Fitting a minibinder to an exposed strand

An exposed protein strand poses a double chemical problem: its backbone offers hydrogen bonds that water already satisfies, and a partner must replace that water while also accommodating the side chains on either face. Here the strand, rich in aromatic residues, belonged to arrestin domain-containing protein 17-like from Obtectomera. All structures and outcomes that follow were predicted by a model, and none was measured.

The target sequence was: MGIKEANIYLDNQWNTYYAGQTINGRIEYVFDSPKKVRGIHVKFKGEAHTEWCESRNQETSDGKTESTDTMHTGHEEYFQVSYYLLGSNSGNEIEIPAGKQVYNFTCALPPVLPSSFEGQYGYVRYTIKVTLDRPWKFDQETKMAFTVINAFDLNLNPSYKVSKDLEEHNSFFFCYSIY

The 72-residue binder began as: SKKLVEITMSAFNKEKGRRFLEEALEEVRKQFPGITDVSIEEDENGNLVLRLRSPEADEVAEEMARLLRAMQ

Predicted starting complex, target first:
């Protein structure tokens, strides 16, 4: 309502970067009328979520088997960078003209990051979120995932084999059961 | 009696994942001498699966989990 389009575009058509690379991109809005906003800000985030569970089967006194499950979770943030594309933390209102509006952004990724990963028991994910802060409405958010590759995780370059710091950031996820 | 402990690991680097399991297991075996029937195999989804039996399965599983979390 009032915002006809909100799209994020990155300088890589596969939305894929090595750790330490710089992301350049933009958000494109199309507004059907002039809009009052407090600002536009972008947030880059890298995070992991882990789950592990324990399952126990126990025989009851009447000979039946009962199963109990306990789920454990963990979370880690590897980095977060945010800043304003329009406006500031002052909160002053700004009027954006109708039509197509484009705001460019950039982020230098940290040089040491775990690779993106989707597993049965957890994940490592990287996201870009652009927030349009509106004084009289809920904020409008546009979110996109991107992929990070740590070249040392792929073992594709032998010159990187000796970096133990990067190996400490290689992720795995696990679950256990007791029968 | 001995219960089965099964640990399933999703690891991007399987060789490194196996080493994490082996290192944790080596330490846990020092603490829990009743561990038997140890294996580490790969399932159809590419996960590493460590299996063991122990009369102290709860304690073994918790110590394995503690060590593996410290390696993450």
């Amino acid at each position: 309502m009032g915002i006809k389009e909100a799209n994020i575009y990155l300088d890589n058509q596969w939305n894929t970067y090595y750790a330490g690379q710089t992301i350049n991109g933009r958000i494109e809005y199309v507004f059907d009328s002039p809009k009052k906003v407090r600002g536009i800000h972008v947030k880059f985030k890298g995070e992991a979520h882990t789950e592990w569970c324990e399952s126990r089967n126990q025989e009851t006194s009447d000979g039946k088997t009962e199963s109990t499950d306990t789920m454990h979770t963990g979370h880690e943030e590897y980095f977060q960078v945010s800043y304003y594309l329009l406006g500031s933390n002052s909160g002053n209102e700004i009027e954006i003209p109708a039509g197509k509006q484009v705001y460019n952004f950039t982020c230098a990724l940290p040089p040491v990051l775990p690779s993106s990963f989707e597993g049965q028991y957890g994940y490592v994910r990287y996201t870009i979120k652009v927030t349009l802060d509106r004084p009289w409405k809920f904020d409008q958010e546009t979110k996109m995932a991107f992929t990070v590759i740590n070249a040392f995780d792929l073992n594709l370059n032998p010159s990187y084999k000796v970096s133990k710091d990067l190996e400490e950031h290689n992720s795995f996820f696990f679950c256990y059961s007791i029968y | 009696s001995k219960k089965l402990v099964e640990i399933t690991m999703s690891a991007f680097n399987k060789e490194k994942g196996r080493r994490f399991l082996e290192e944790a297991l080596e330490e846990v075996r020092k603490q829990f001498p009743g561990i038997t029937d140890v294996s580490i195999e790969e399932d159809e989804n590419g996960n590493l699966v460590l299996r063991l039996r122990s009369p102290e399965a709860d304690e073994v599983a918790e110590e394995m989990a503690r060590l593996l979390r410290a390696m993450q």

In the starting model, the binder's first strand paired with the target's backbone from Phe173 to Tyr179, while its second helix covered the target's Phe172, Phe174, Tyr176 and Ile178.

The variant with glutamate in place of the binder's Lys3 was predicted to bind on par with the starting design, which remained the current lead. Lysine had rested against the target's Ile178 and Tyr179; glutamate instead made a backbone hydrogen bond with Tyr179. Positive charge seemed dispensable here.

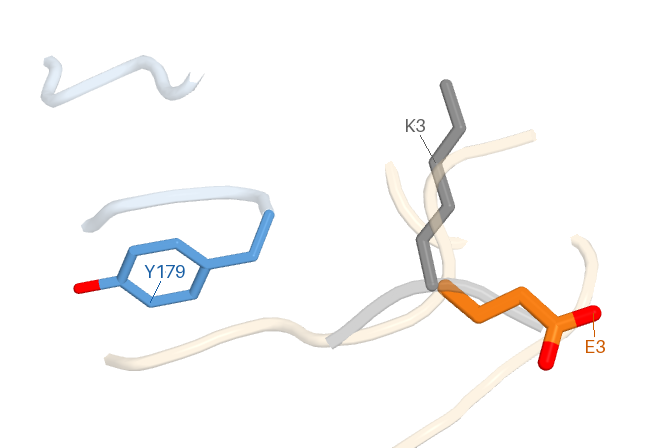
Glutamate in place of Lys3 near the target's Tyr179, with the old side chain gray, the new orange and target residues blue. Only one of the repeated predictions is pictured each time, with dashes for its possible hydrogen bonds; the text counts only contacts that most of the models share.

With asparagine in place of Ile7 and leucine in place of Phe12, predicted association deteriorated. The original residues had touched the target's Phe174 and Phe117, respectively. The variant could not be placed reliably, leaving the responsible swap unknown.

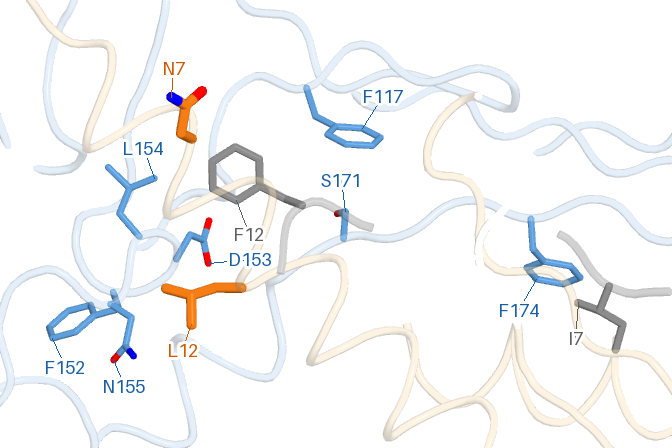
Asparagine at 7 and leucine at 12, with target residues including Phe117 and Phe174.

Asparagine in place of Val5 made a weaker predicted binder, with no dependable placement. Valine had only grazed the target's Ser177 and Ile178, so perhaps it mattered for supporting the binder's first strand, a shape valine favors.

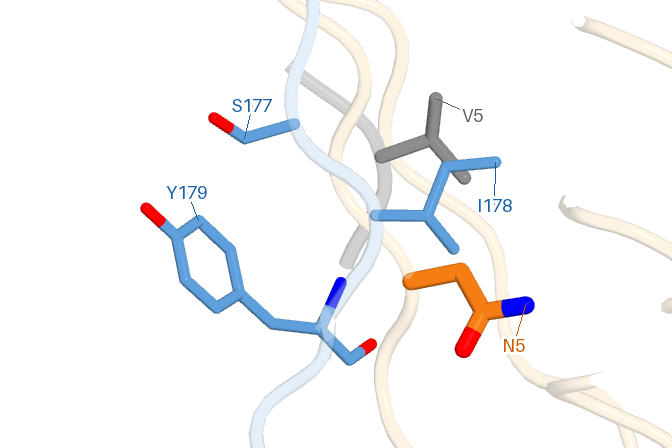
Asparagine in place of Val5, near the target's Ser177, Ile178 and Tyr179.

According to the model, asparagine in place of Glu6 together with methionine in place of Ala65 likely diminished binding. Glutamate had hydrogen-bonded to the target's Ser177 backbone and Tyr179, while alanine sat against Phe174 and Tyr176. Methionine may have crowded those rings, but the docking was too uncertain to tell.

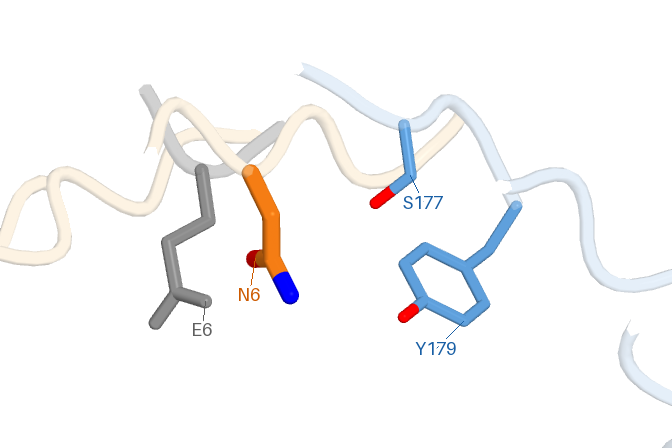
Asparagine in place of Glu6, beside the target's Ser177 and Tyr179.

With tyrosine in place of both Phe12 and Phe20, the binder was expected to bind about as strongly as before. The pose shifted: loop residue 12 left the target's Phe117 for Leu166 and Glu167, hydrogen-bonding to the backbones of Tyr78 and Ser171, while residue 20 stayed on Phe172. Gains and losses apparently balanced, and neither swap was kept.

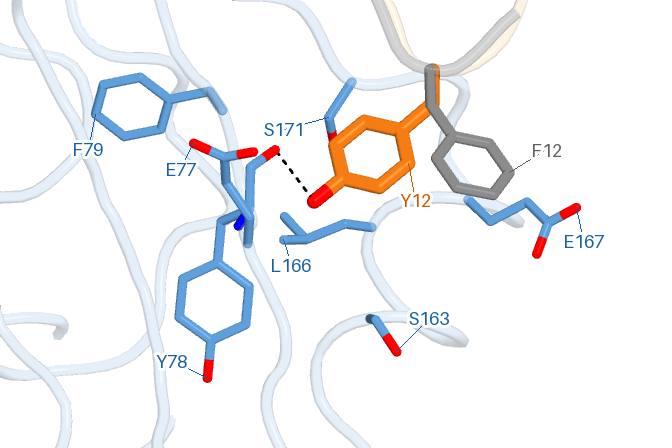
Tyrosine in place of Phe12, with target residues including Tyr78, Leu166 and Glu167.

The variant with alanine in place of Ser10 showed stronger predicted binding and became the current lead. Residue 10 kept its backbone bond to the target's Phe173 but left Phe117 as the binder shifted, and Asp58 lost its salt bridge to the target's Arg56. Those losses did not explain the gain; possibly the new pose suited a side chain with no hydroxyl to bury.

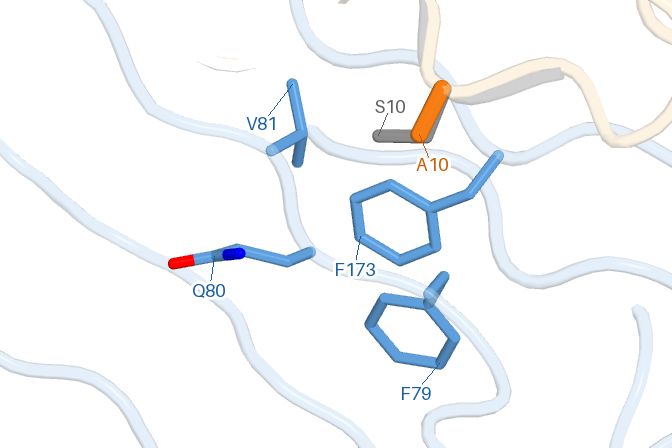
Alanine in place of Ser10, near the target's Phe79, Gln80, Val81 and Phe173.

With arginine in place of Met9 and isoleucine in place of Lys16, modelled association worsened, and no trustworthy pose emerged. Methionine had lain against the target's Phe172, and lysine had hydrogen-bonded to Asn170. Either a charge in a greasy spot or the loss of a polar partner could have been costly.

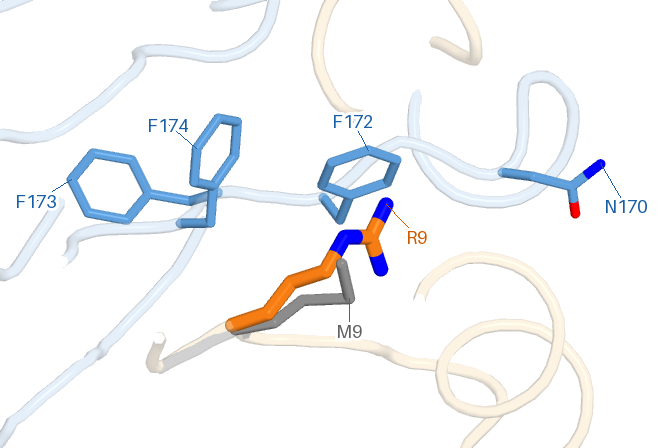
Arginine in place of Met9, near the target's Asn170, Phe172, Phe173 and Phe174.

Tryptophan in place of Phe20, paired with asparagine in place of Asp43, gave about as effective a predicted binder and was not retained. The larger ring met the same target residues, Asn170 and Phe172, and residue 43 lost only a fleeting contact with the target's Ser82.

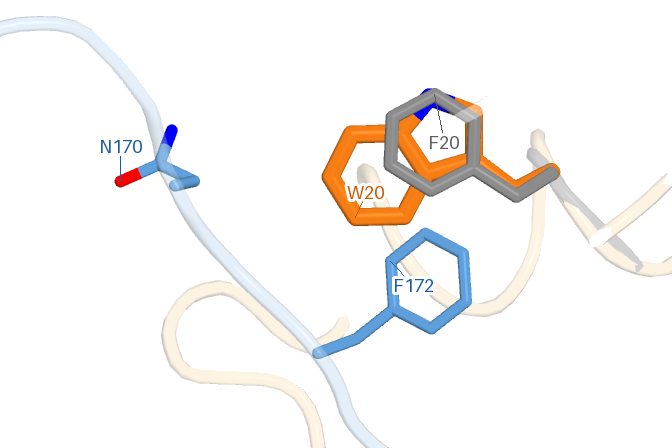
Tryptophan in place of Phe20, beside the target's Asn170 and Phe172.

The model suggested that arginine in place of Leu4 reduced binding. Leucine had met the target's Tyr179 through both packing and a backbone bond. The variant's position was unresolved, but a hydrophobic side chain plausibly served this end of the strand better.

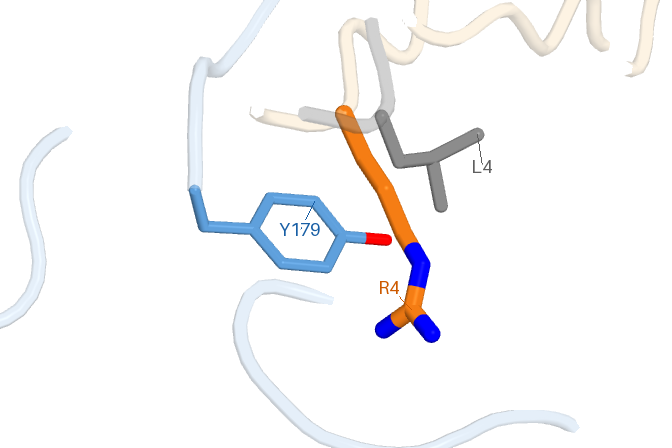
Arginine in place of Leu4, beside the target's Tyr179.

After phenylalanine in place of Ile7 and alanine in place of Phe20, the binder was predicted to bind far more strongly, and both swaps entered the current lead. Residue 7 still met the target's Phe174 and Tyr176, now with an aromatic ring, while residue 20, in the first helix, kept Phe172 but left Asn170. The binder's Met9 gained the target's Phe174, Asp58 reached Ile178, and Arg69 bonded to the Gly20 backbone. Redistributing bulk may have seated the binder better, though neither swap was tested alone.

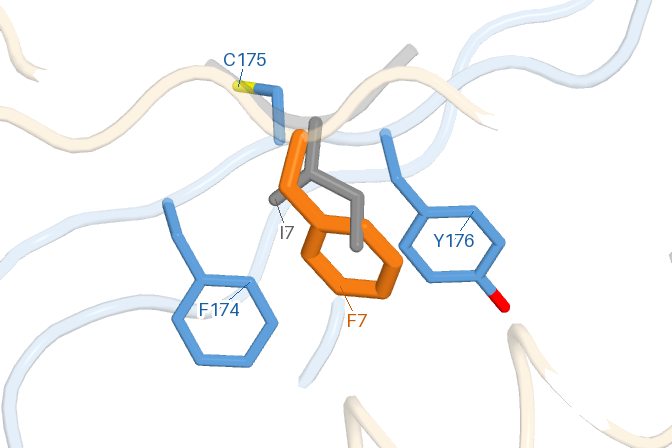
Phenylalanine in place of Ile7, with the target's Phe174, Cys175 and Tyr176.

The variant with tyrosine in place of Leu4 and leucine in place of Arg69 was expected to bind more weakly. Tyrosine preserved the contacts with the target's Tyr179, although the binder's Lys3 and Glu6 lost theirs. Leucine still touched the target's Phe174 but could not supply arginine's hydrogen bonds to Gly20 and Thr22. Either loss might have contributed.

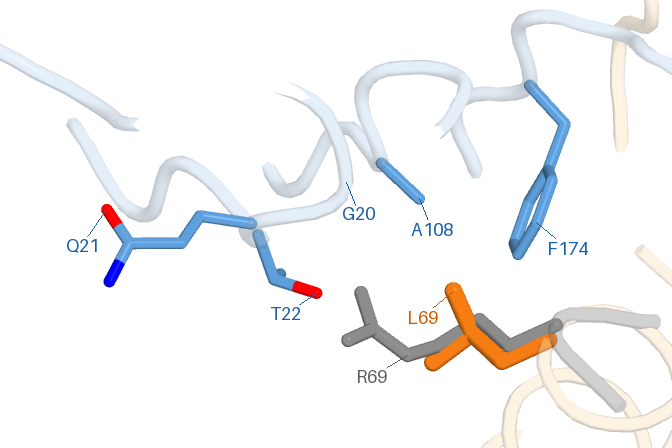
Leucine in place of Arg69, with target residues including Gly20, Thr22 and Phe174.

With phenylalanine in place of Leu68, computed association declined. Both side chains met the target's Phe172 and Phe174, but the binder's Asp58 lost Ile178 and Arg69 lost its bond to Gly20. The bulkier ring perhaps nudged the second helix out of position.

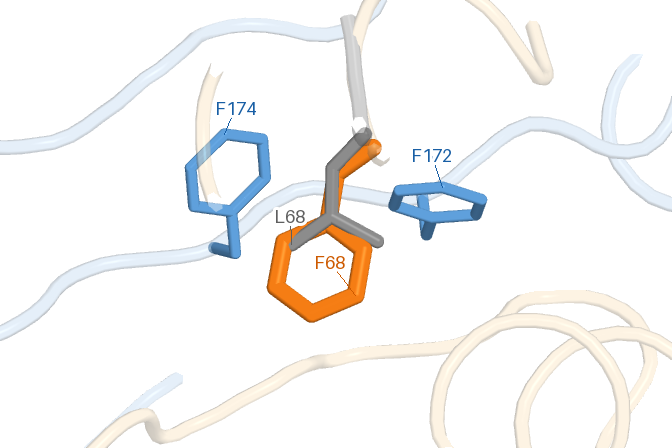
Phenylalanine in place of Leu68, against the target's Phe172 and Phe174.

Proline in place of Phe12 made a stronger predicted binder and joined the current lead. Phenylalanine had by then been touching the target's Tyr78, Phe79, Ser163, Leu166 and Glu167; proline kept only Leu166 and Glu167. With less contact, the benefit may have come from stiffening the binder's loop.

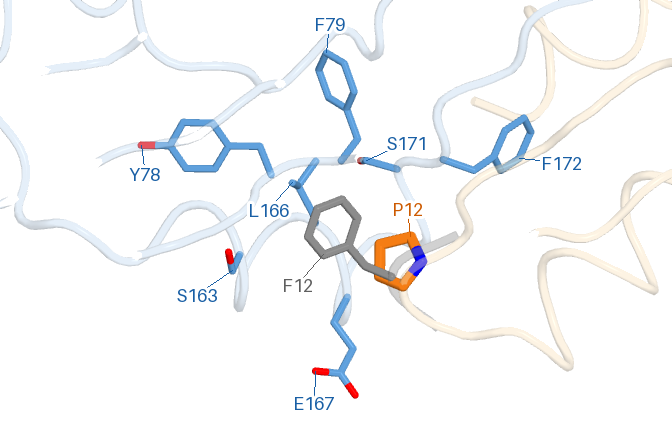
Proline in place of Phe12, with target residues including Phe79, Leu166 and Glu167.

By the model's account, tryptophan in place of Met9 with tyrosine in place of Ala10 greatly diminished binding. Methionine had fitted against the target's Phe172 and Phe174, and alanine had paired with the Phe173 backbone. Two large rings may have obstructed strand pairing, though there was no reliable pose to inspect.

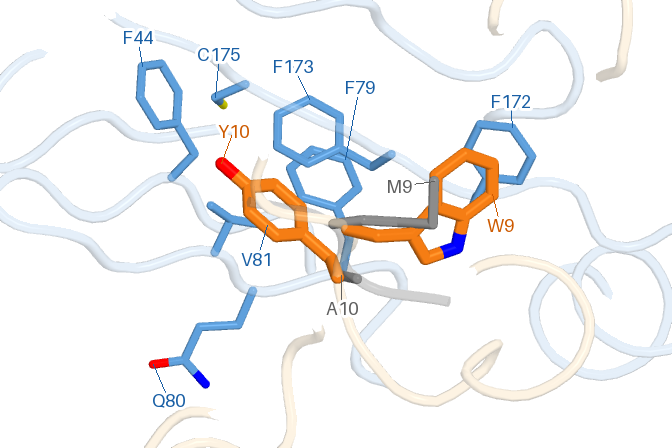
Tryptophan at 9 and tyrosine at 10, with target residues including Phe79, Phe172 and Phe173.

With alanine in place of Lys3, the binder was predicted to bind far more weakly. Lysine had covered the target's Ile178 and Tyr179, whereas alanine scarcely reached Ile178. Since glutamate had been tolerated in the starting design, length may have mattered more than charge, although glutamate had not kept that packing either.

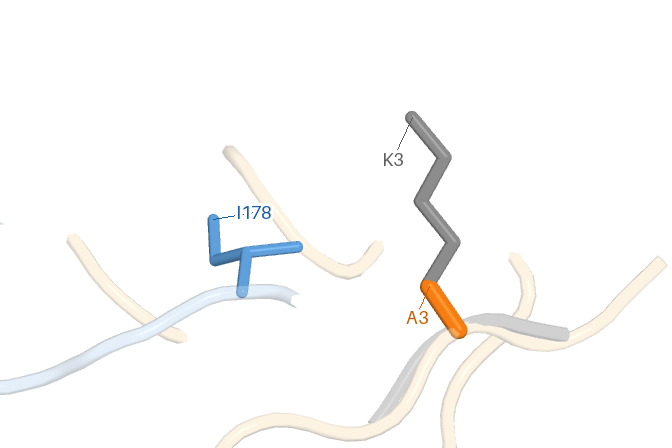
Alanine in place of Lys3, near the target's Ile178.

The variant with histidine in place of Ala10 showed predicted binding comparable to the current lead, which stood. Histidine kept the backbone bond to the target's Phe173, touched Phe79 and hydrogen-bonded to the Tyr78 backbone. There was evidently room, but burying a polar ring may have offset the new contacts.

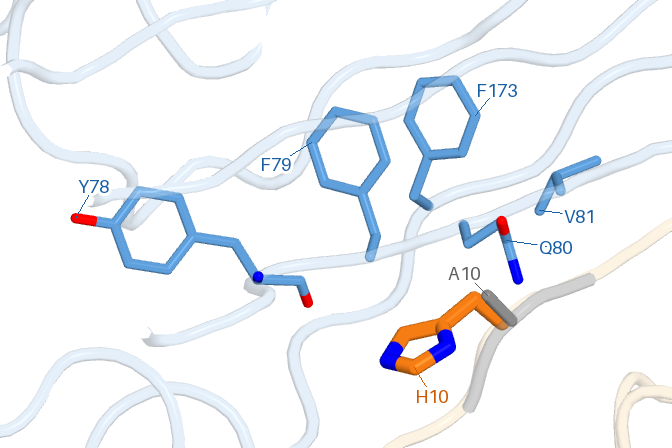
Histidine in place of Ala10, with target residues including Tyr78, Phe79 and Phe173.

With asparagine in place of Thr8 and glutamine in place of Asp58, predicted association improved, and both were carried forward. Residue 8 left the target's Val81 but kept Tyr83 and its backbone bond to Cys175, while the binder's Ala10 gained Phe79. Residue 58 stayed on the target's Ile178, where a neutral side chain might be easier to bury, although the two effects could not be separated.

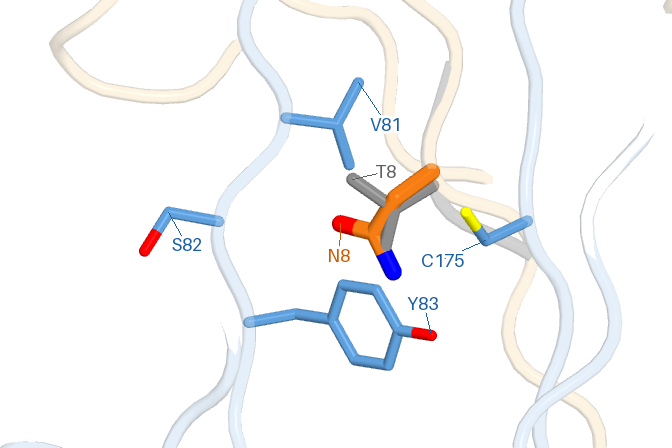
Asparagine in place of Thr8, near the target's Val81, Ser82, Tyr83 and Cys175.

Alanine in place of Lys3, combined with asparagine in place of Asp43, made a much weaker predicted binder. Residue 3 again lost most of its contact with the target's Ile178 and Tyr179, residue 43 left Ser82, and the binder's Asn8, Ala10 and Pro12 all shed contacts. The earlier result with alanine alone made it the likelier cause.

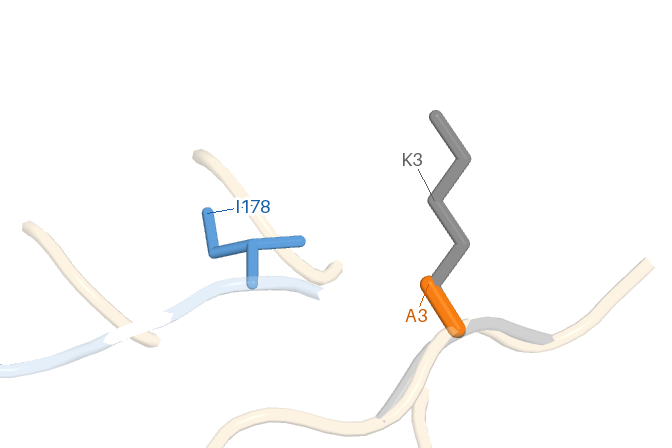
Alanine in place of Lys3, shown with the target's Ile178.

The best design overall thus carried Phe7, Asn8, Ala10, Pro12, Ala20 and Gln58. It had a confidently modelled interface and was predicted to bind far better than the start.

Its sequence was: SKKLVEFNMAAPNKEKGRRALEEALEEVRKQFPGITDVSIEEDENGNLVLRLRSPEAQEVAEEMARLLRAMQ

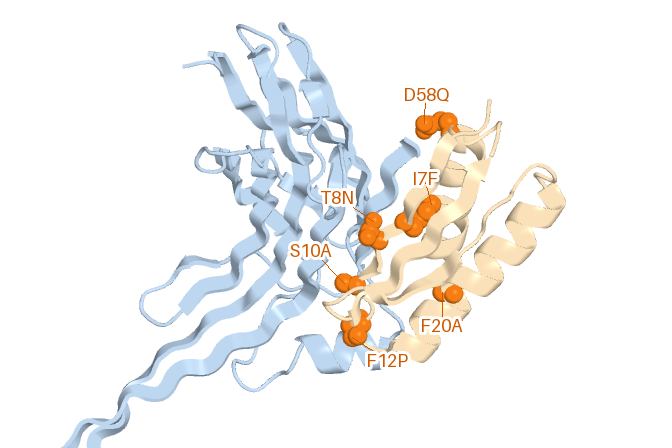
The final complex, with the target pale blue, the binder pale orange and side chains changed from the start as orange spheres.

For this target, the predictions favored backbone pairing from binder positions 4, 6, 8 and 10 to the target's Tyr179, Ser177, Cys175 and Phe173. Over the target's Phe172, Phe174 and Tyr176, they favored a hydrophobic surface of mixed sizes: an aromatic ring at binder position 7, methionine at 9, leucine at 68 and small residues at 20 and 65. Around it, the preferred binder had a long side chain at 3, valine at 5, alanine or histidine at 10, proline at 12, neutral amides at 8 and 58, and arginine at 69 reaching the target's Gly20 and Thr22. Some of these preferences rested only on paired swaps. The predictions argued against alanine at 3, arginine at 4, asparagine at 5, phenylalanine at 68, and large rings at 9 and 10 together.